Biochemist: What surface does this minibinder cover on its target, a bacterial SCP2 domain-containing protein?

Structural biologist: A mostly helical patch of hydrophobic side chains, bordered by loops and charged residues. The binder lays its second and third helices across it. Structures and outcomes here are computed rather than measured, with each mutation's effect inferred from the predicted interface.

Biochemist: The target sequence is: MSSRAAPPDDISPESFFTNWVPAAVASDPSRRDRLGASAHDLEFTLEGEGGGVFGVHIADGAVRGSVGALEHADLRVRLDVSTWRALNRGELSAPEAFLRRRVHLRGNLFLAVKLHVILG

The 89-residue binder starts as: MKKKGASLSREEEEELEAFLAAFLEEAEEIPFDADDEKRANEHFVRFFDFLVEAAERYAGDDERLFRLFERYFDRGFSIMQRYADRIFQ

This is the structural model for those sequences.
């Protein structure tokens, strides 16, 4: 039922995490339904030009984004801006990104899988 | 310059694939409940760490062997997705 609208090709990381992701989840009942009832905090470190550190906060059936490192995160994800952009555009698959060490995860991997299914 | 993978005999490749398959079969037998989530996560961390190391060590630019590791990545992902669907209901 859900539309798989991709973010704009040249969206900034900050706009993606703080605006696009929360709005995409809020506007799509199937994405909201997959959030479940539990609360989670995820940290994304995007390295390179135009990058930064961002938080994704799941709670109360919604997603919020933040800028800056988190004191606590259930999952921490690290990748280059170029890798993040290639994933968003479908130019790089998640298996290849992981197997080529383009993405690094620490923490609850089930949460990573859940988020990938919701956003991907 | 991309890294070259190590040469694997057909027998060595078959042994590696059997190991990967067995690793995933163990994962499918982990009971799902609150006490087992951490143990299941640690199992998949070990699986994916091994898979990434194996892909770098043995596949390199060998696309056929790399696709084998991708297939096992996809199988592990599918198992995790089923657990995630139960965890986050």
């Amino acid at each position: 039922m859900s539309s798989r609208a991709a973010p704009p090709d040249d969206i900034s990381p900050e706009s993606f995490f703080t605006n696009w992701v929360p709005a995409a989840v809020a506007s799509d009942p199937s994405r909201r339904d997959r959030l479940g009832a539990s609360a989670h905090d995820l940290e994304f470190t995007l390295e390179g030009e135009g990058g930064g550190v961002f938080g994704v906060h799941i709670a109360d059936g919604a997603v919020r984004g933040s800028v800056g490192a988190l004191e606590h995160a259930d999952l921490r994800v690290r990748l280059d801006v170029s890798t993040w952009r290639a994933l968003n555009r479908g130019e790089l698959s998640a298996p290849e990104a992981f197997l080529r060490r383009r993405v690094h995860l620490r923490g609850n991997l089930f949460l990573a899988v859940k988020l990938h299914v919701i956003l991907g | 310059m991309k890294k070259k993978g190590a040469s694997l005999s057909r027998e060595e490749e078959e042994e590696l694939e059997a190991f990967l398959a067995a690793f995933l079969e163990e994962a499918e037998e982990i009971p799902f409940d609150a006490d087992d989530e951490k143990r299941a996560n640690e199992h998949f961390v070990r699986f994916f760490d091994f898979l990434v190391e194996a892909a770098e060590r043995y596949a390199g630019d060998d696309e056929r062997l790399f696709r084998l590791f991708e297939r096992y990545f996809d199988r592990g992902f599918s198992i995790m997705q089923r657990y995630a669907d139960r965890i986050f209901q």

That is our parent sequence until a round improves on it. The first round makes p.Asn41Val, p.Val52Tyr and p.Asp74Tyr. Asn41 hydrogen-bonds to the target backbone at Gly107 and Leu109 and touches Phe110. Val52 rests on the target's Phe98, Leu99 and Arg101, and Asp74 grazes its Pro95. What happens?

Structural biologist: Together they are predicted to destabilize the complex greatly. Tyr52 adds a hydrogen bond to the target's Arg101 and Tyr74 settles on its Pro95, but valine has no polar side chain to bond with the backbone. That loss may outweigh the gains.

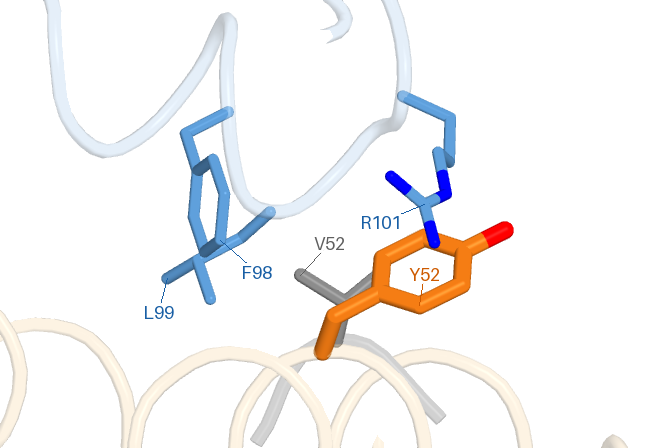
Binder p.Val52Tyr beside target Phe98, Leu99 and Arg101, with the old side chain gray, the new one orange and target residues blue. Only one of the repeated predictions is pictured each time, with dashes for its possible hydrogen bonds; the description keeps to bonds found in a majority of the models.

Biochemist: What about p.Phe44Tyr, p.Leu51Met and p.Glu56Arg? The original residues lie on the target's Phe110, touch its Leu99 and form a salt bridge with its Arg101, respectively.

Structural biologist: A large destabilization is predicted. Tyr44 keeps its contact, but Met51 hardly reaches the target's Leu99, and Arg56 puts a positive charge beside its Arg101. Repulsion and looser packing could both contribute.

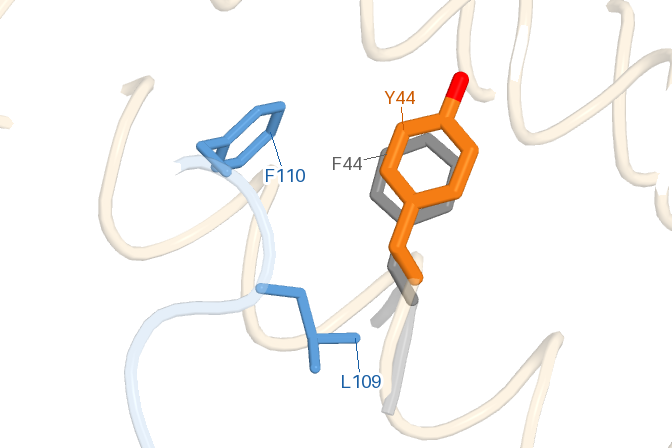
Binder p.Phe44Tyr near target Leu109 and Phe110.

Biochemist: Next come p.Phe66Tyr, p.Phe73Ile and p.Gln89His. Phe66 covers the target's Glu96, Leu99 and Arg100, Phe73 its Pro95, Phe98 and Leu99, and Gln89 skims its Gly36 and Ala37.

Structural biologist: These are predicted to destabilize the complex severely. Tyr66 retains only the target's Arg100, and His89 stays peripheral. Ile73 keeps the same partners, though it may fill the space less well than a ring.

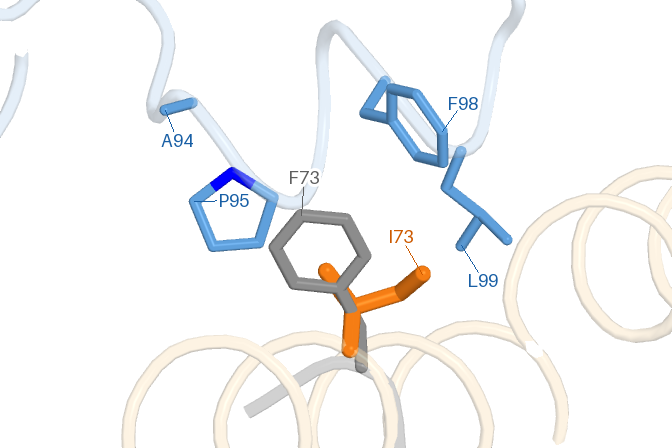
Binder p.Phe73Ile with target Pro95, Phe98 and Leu99.

Biochemist: And p.Glu37Arg with p.Glu56Asp? Glu37 hydrogen-bonds to the target's Asn108, and Glu56 pairs with its Arg101.

Structural biologist: The predicted destabilization is large. The model cannot place this binder reliably, so there are no new contacts to interpret.

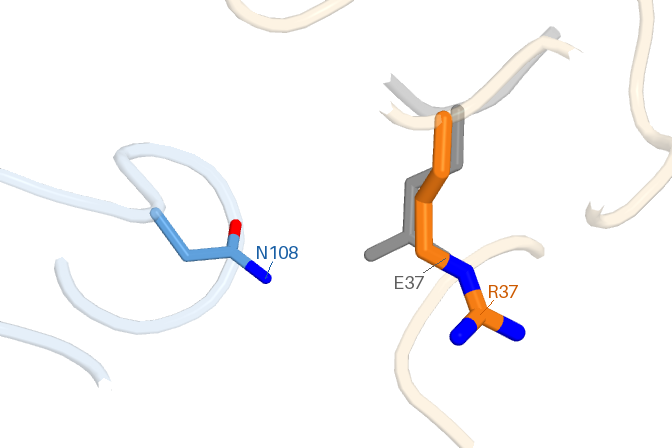
Binder p.Glu37Arg near target Asn108, overlaid on the parent's pose.

Biochemist: Suppose p.Glu56Asp comes with p.Phe66Met, replacing the ring on the target's Glu96, Leu99 and Arg100.

Structural biologist: Predicted stability is essentially unchanged. Asp56 preserves the salt bridge, and Met66 still reaches the target's Leu99 and Arg100. Since aspartate is tolerated here, Arg37 becomes the likelier cause of the previous result.

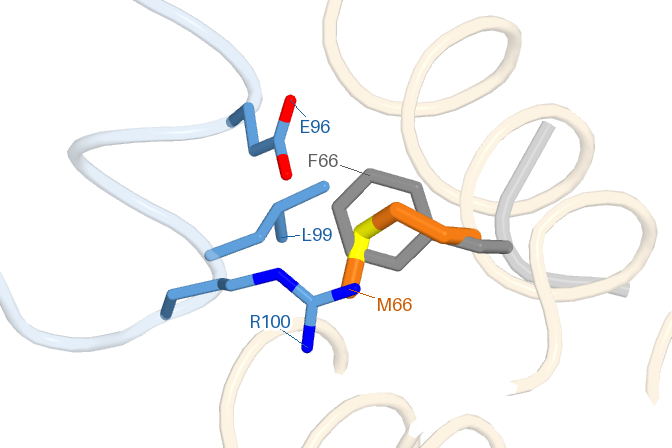
Binder p.Phe66Met beside target Glu96, Leu99 and Arg100.

Biochemist: How about p.Phe48Glu, p.Glu53Lys and p.Glu56Gln? Phe48 brushes the target's Leu109, while Glu53 grazes the Arg101 that Glu56 pairs with.

Structural biologist: They are predicted to destabilize the complex sharply. Glu48 gains a salt bridge to the target's Arg106, but neither Lys53 nor Gln56 holds a lasting contact. Placing a charge against the target's hydrophobic Phe98, as Glu48 does, may be costly.

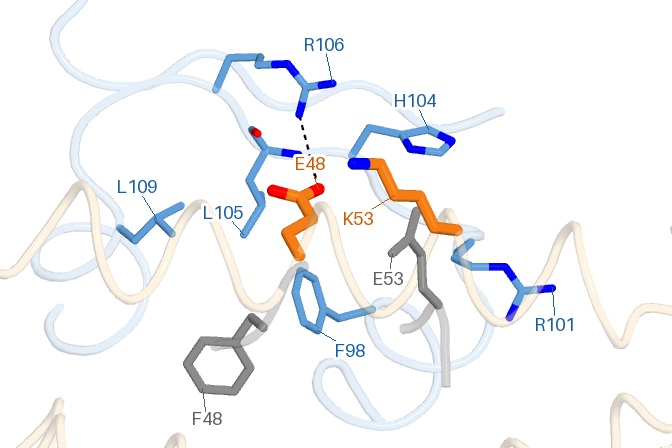
Binder p.Phe48Glu and p.Glu53Lys near target Phe98, Arg101, Arg106 and Leu109.

Biochemist: Then p.Glu56Gln is paired with p.Phe44Trp, changing the partners of the target's Arg101 and Phe110.

Structural biologist: The complex is predicted to be about as stable as before. Trp44 stays on the target's Phe110, while Gln56 lies against its Arg101 and hydrogen-bonds to its Leu99 backbone. The salt bridge looks replaceable.

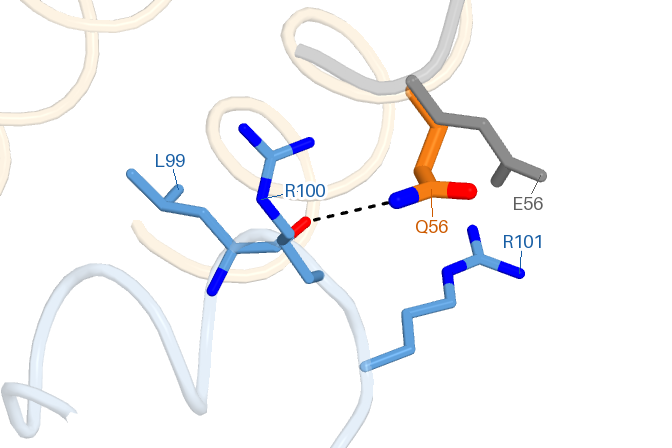
Binder p.Glu56Gln with target Leu99, Arg100 and Arg101.

Biochemist: What of p.Glu56Phe and p.Gly60His? Besides that salt bridge, the parent has a hydrogen bond from the Gly60 backbone to the target's Arg100.

Structural biologist: No real change is predicted. His60 only brushes the target's Arg100, and Phe56 leans on its Arg101. Aromatic rings can pack well against arginine, which may offset the lost polar contacts.

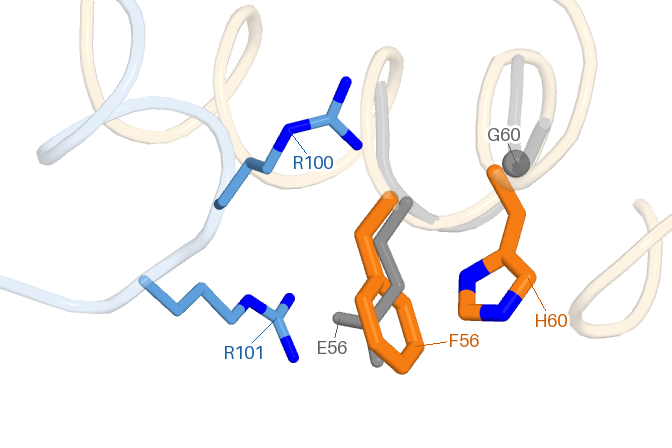
Binder p.Glu56Phe and p.Gly60His beside target Arg100 and Arg101.

Biochemist: Now p.Glu56Gln joins p.Glu70Ala and p.Gln81Met. Glu70 touches the target's Leu99 close to its like-charged Glu96, and Gln81 contacts its Val113 and Val117.

Structural biologist: The prediction is neutral. Gln56 again bonds to the target backbone, and Met81 keeps both valines. Ala70 removes the charge conflict but makes little contact, so those effects may cancel.

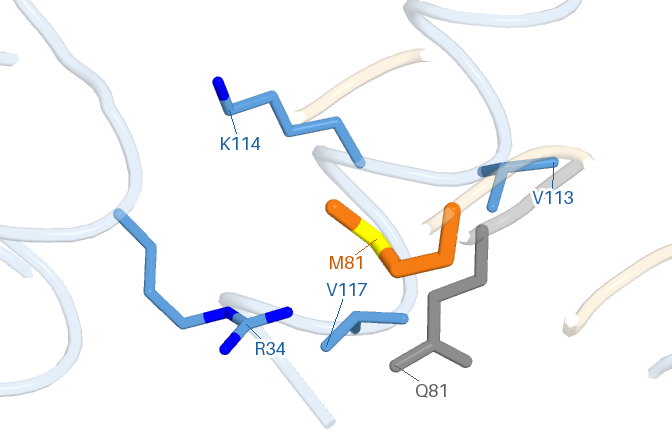
Binder p.Gln81Met near target Val113, Lys114 and Val117.

Biochemist: Consider p.Glu53Leu, p.Phe77Leu and p.Met80Leu. Glu53 skims the target's Arg101, Phe77 spans its Val113, His116 and Val117, and Met80 meets its Leu109, Phe110 and Val113.

Structural biologist: This set is predicted to destabilize the complex. Leu53 and Leu80 keep their predecessors' contacts, but Leu77 only grazes the target's Val113. The lost reach of the ring is the likeliest explanation.

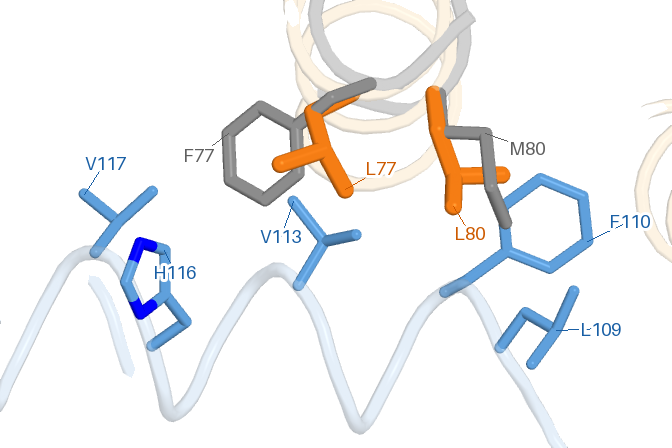
Binder p.Met80Leu and p.Phe77Leu against target Leu109, Phe110, Val113, His116 and Val117.

Biochemist: What do p.Phe44His and p.Glu70Ile do? Phe44 sits on the target's Phe110, and Glu70 on its Leu99 near Glu96.

Structural biologist: They are predicted to stabilize the complex, and both enter the parent sequence. His44 maintains the ring contact, while Ile70 packs against the target's Pro95, Glu96 and Leu99. Isoleucine plausibly relieves repulsion while supplying bulk that alanine lacks, although neither mutation appears alone.

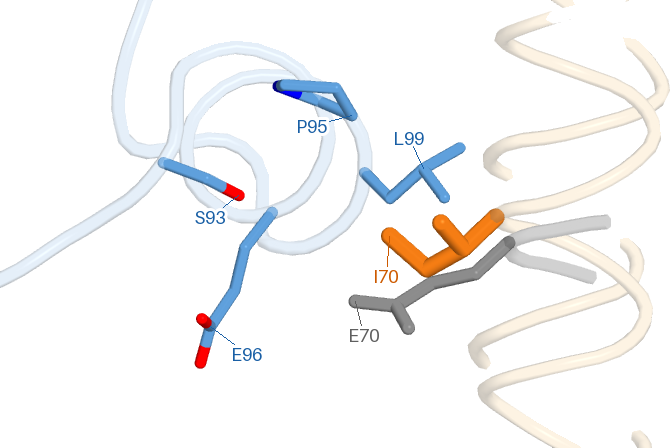
Binder p.Glu70Ile beside target Pro95, Glu96 and Leu99.

Biochemist: That parent receives p.Phe69Tyr, p.Phe77Ile and p.Phe88Ile. Phe69 brushes the target's Leu99, Phe77 now covers its Ala112, Val113 and His116, and Phe88 nestles among its His40, Phe110, Leu111 and Lys114.

Structural biologist: The model predicts strong destabilization. Tyr69 and Ile88 keep the same neighbors, whereas Ile77 retains only the target's Val113. As with leucine, a smaller side chain at 77 seems to leave that surface uncovered.

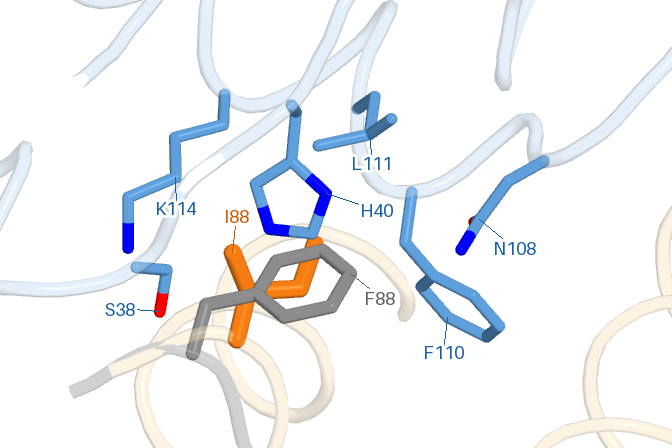
Binder p.Phe88Ile among target His40, Phe110, Leu111 and Lys114.

Biochemist: And p.His44Phe, p.Phe66Tyr and p.Ile70Arg? His44 contacts the target's Phe110, while Phe66 and Ile70 share its Glu96 and Leu99, also reaching Arg100 and Pro95, respectively.

Structural biologist: The combination is predicted to destabilize the complex. Phe44 and Tyr66 preserve the contacts, but Arg70 forms no salt bridge with the target's Glu96 and stops packing against it. An opposite charge nearby apparently does not guarantee pairing, though any of these mutations could be responsible.

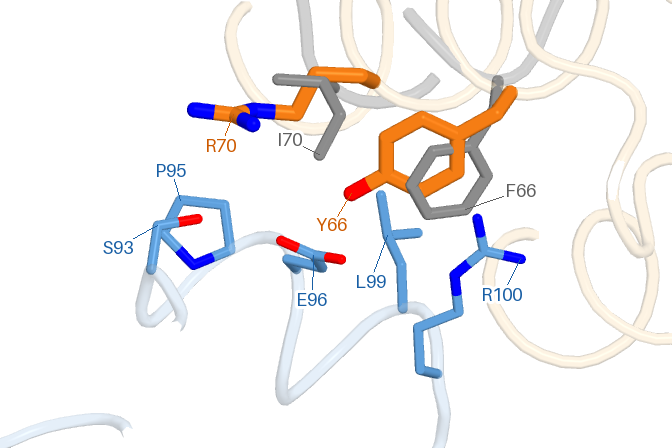
Binder p.Phe66Tyr and p.Ile70Arg near target Pro95, Glu96, Leu99 and Arg100.

Biochemist: Next are p.Val52Trp, p.Glu53Asp and p.Glu56Asp. All three original residues meet the target's Arg101, Glu53 only lightly, and Val52 also touches its Phe98 and Leu99.

Structural biologist: A loss of stability is predicted. Asp53 stays marginal and Asp56 keeps the salt bridge, but Trp52 loses the target's Arg101. Tryptophan may be too bulky to sit as valine does.

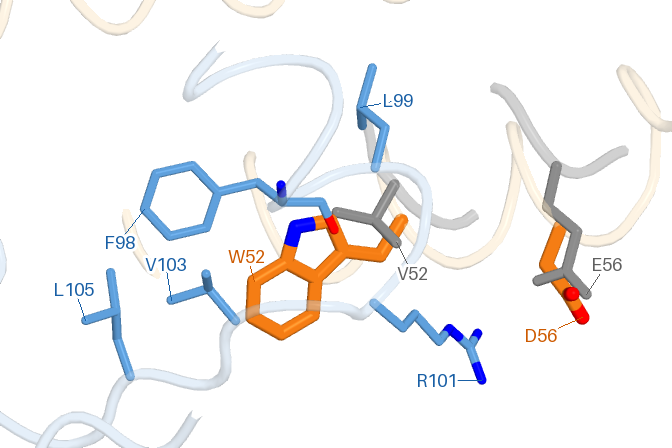
Binder p.Val52Trp and p.Glu56Asp with target Phe98, Leu99 and Arg101.

Biochemist: What about p.Phe66Met, p.Asp74Asn and p.Gln81Glu? Phe66 lies over the target's Glu96, Leu99 and Arg100, Asp74 grazes its Pro95, and Gln81 touches its Val113.

Structural biologist: These are predicted to stabilize the complex, so the parent sequence takes all three. Each keeps its predecessor's partners, and binder Ile70 even loses the target's Leu99, so the contacts do not explain the gain. Met66 appeared earlier in a neutral pair, and cannot be credited alone.

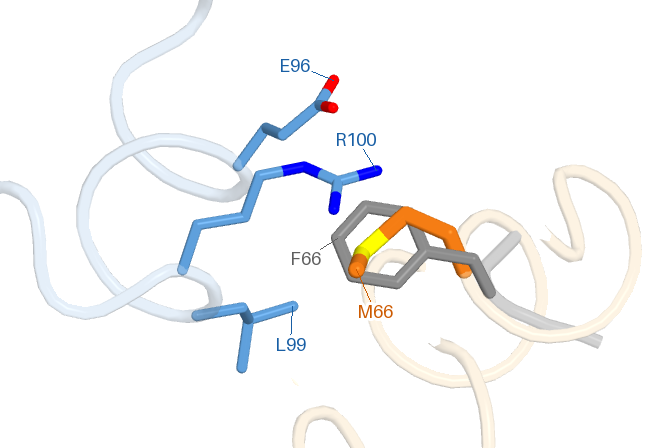
Binder p.Phe66Met against target Glu96, Leu99 and Arg100.

Biochemist: Then come p.Asn41Asp, p.Glu53Asp and p.Phe77His. Asn41 bonds to the target backbone at Gly107 and Leu109, Glu53 skims its Arg101, and Phe77 covers its Ala112, Val113 and His116.

Structural biologist: They are predicted to destabilize the complex heavily. Asp53 gains a salt bridge to the target's Arg101, and His77 bonds to its Val113 backbone but covers less surface. Asp41 loses the backbone bonds, and neighboring binder residues Glu37, Ala40 and His44 lose their contacts too. Like valine, aspartate lacks asparagine's hydrogen-bond donor, which may anchor this region.

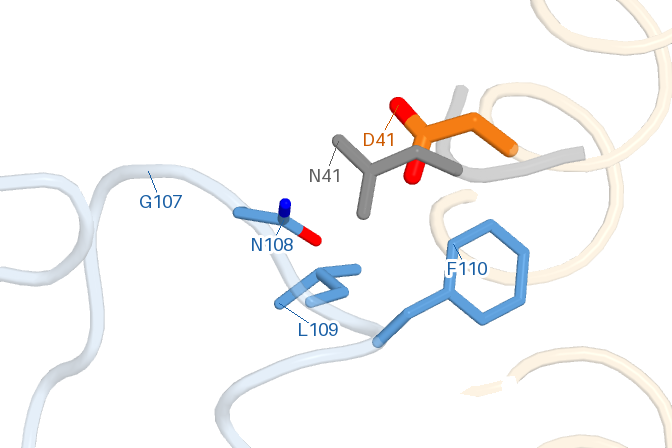
Binder p.Asn41Asp beside target Gly107, Asn108, Leu109 and Phe110.

Biochemist: How do p.Asp62Glu and p.Phe73Tyr fare? Asp62 is in a loop with no consistent target contact, and Phe73 rests on the target's Pro95, Phe98 and Leu99.

Structural biologist: The pair is predicted to destabilize the complex. Glu62 still makes no lasting contact, while Tyr73 loses the target's Leu99. Its hydroxyl may suit this hydrophobic site poorly.

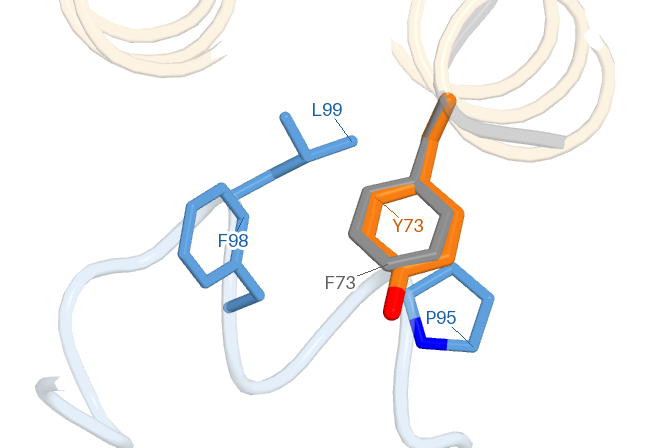
Binder p.Phe73Tyr with target Pro95, Phe98 and Leu99.

Biochemist: What if p.Phe73Tyr comes with p.Val52Leu, at the position touching the target's Phe98, Leu99 and Arg101?

Structural biologist: Destabilization is again predicted. Leu52 keeps valine's partners, and Tyr73 once more misses the target's Leu99, which strengthens the case against tyrosine.

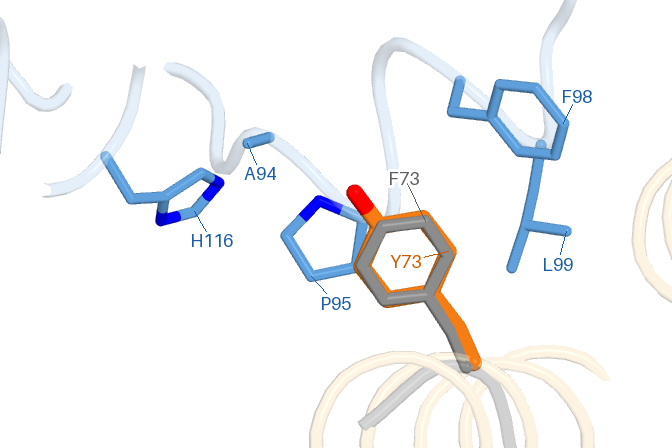
Binder p.Phe73Tyr near target Pro95, Phe98, Leu99 and His116.

Biochemist: And p.Phe73Tyr with p.Ala55Tyr, where alanine just brushes the target's Leu99?

Structural biologist: Here the predicted destabilization is large. Tyr73 shows the same loss. Tyr55 packs on the target's Leu99 and Arg100 and hydrogen-bonds to the latter, but binder Met66 loses both residues and Gly60 loses its backbone bond. The new ring seems to displace existing contacts.

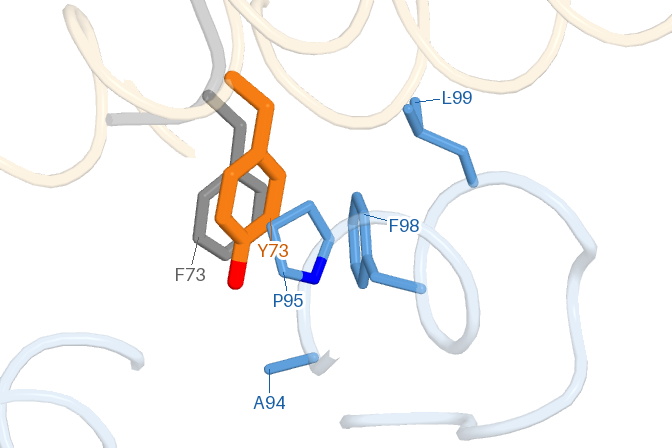
Binder p.Phe73Tyr beside target Ala94, Pro95, Phe98 and Leu99.

Biochemist: Which design comes out best?

Structural biologist: The one carrying p.Phe44His, p.Phe66Met, p.Glu70Ile, p.Asp74Asn and p.Gln81Glu. It is predicted to form a more stable complex than the starting design, with a confidently modelled interface.

Its sequence is: MKKKGASLSREEEEELEAFLAAFLEEAEEIPFDADDEKRANEHHVRFFDFLVEAAERYAGDDERLMRLFIRYFNRGFSIMERYADRIFQ

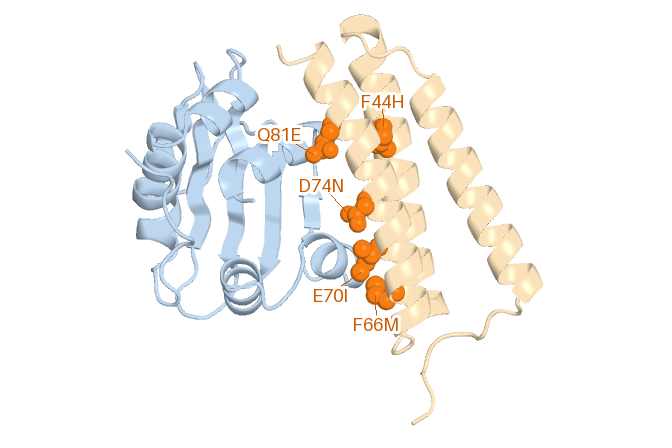
The whole final complex, with the target pale blue, the binder pale orange and side chains that differ from the start as orange spheres.

Biochemist: So what does this target want from a binder?

Structural biologist: The predictions favor close hydrophobic coverage of two regions, though mutations always come in groups, so individual preferences are inferences. Around the target's Pro95, Phe98 and Leu99, they favor binder Phe73, a compact Val52, Leu51, methionine or phenylalanine at 66, and nonpolar Ile70 in place of an acid near the target's Glu96. Across the target's Leu109, Phe110, Val113 and His116, they favor binder Phe77, Met80, Phe88 and a ring such as histidine at 44.

Among polar contacts, they favor keeping binder Asn41 on the target backbone and Glu37 at the target's Asn108. Binder position 56, beside the target's Arg101, accepts acidic, amide or aromatic side chains. The predictions argue against positive charge at binder positions 37 and 56, an acid at 48, tyrosine at 73, smaller side chains at 77, and bulky rings at 52 or 55, even when they add a hydrogen bond.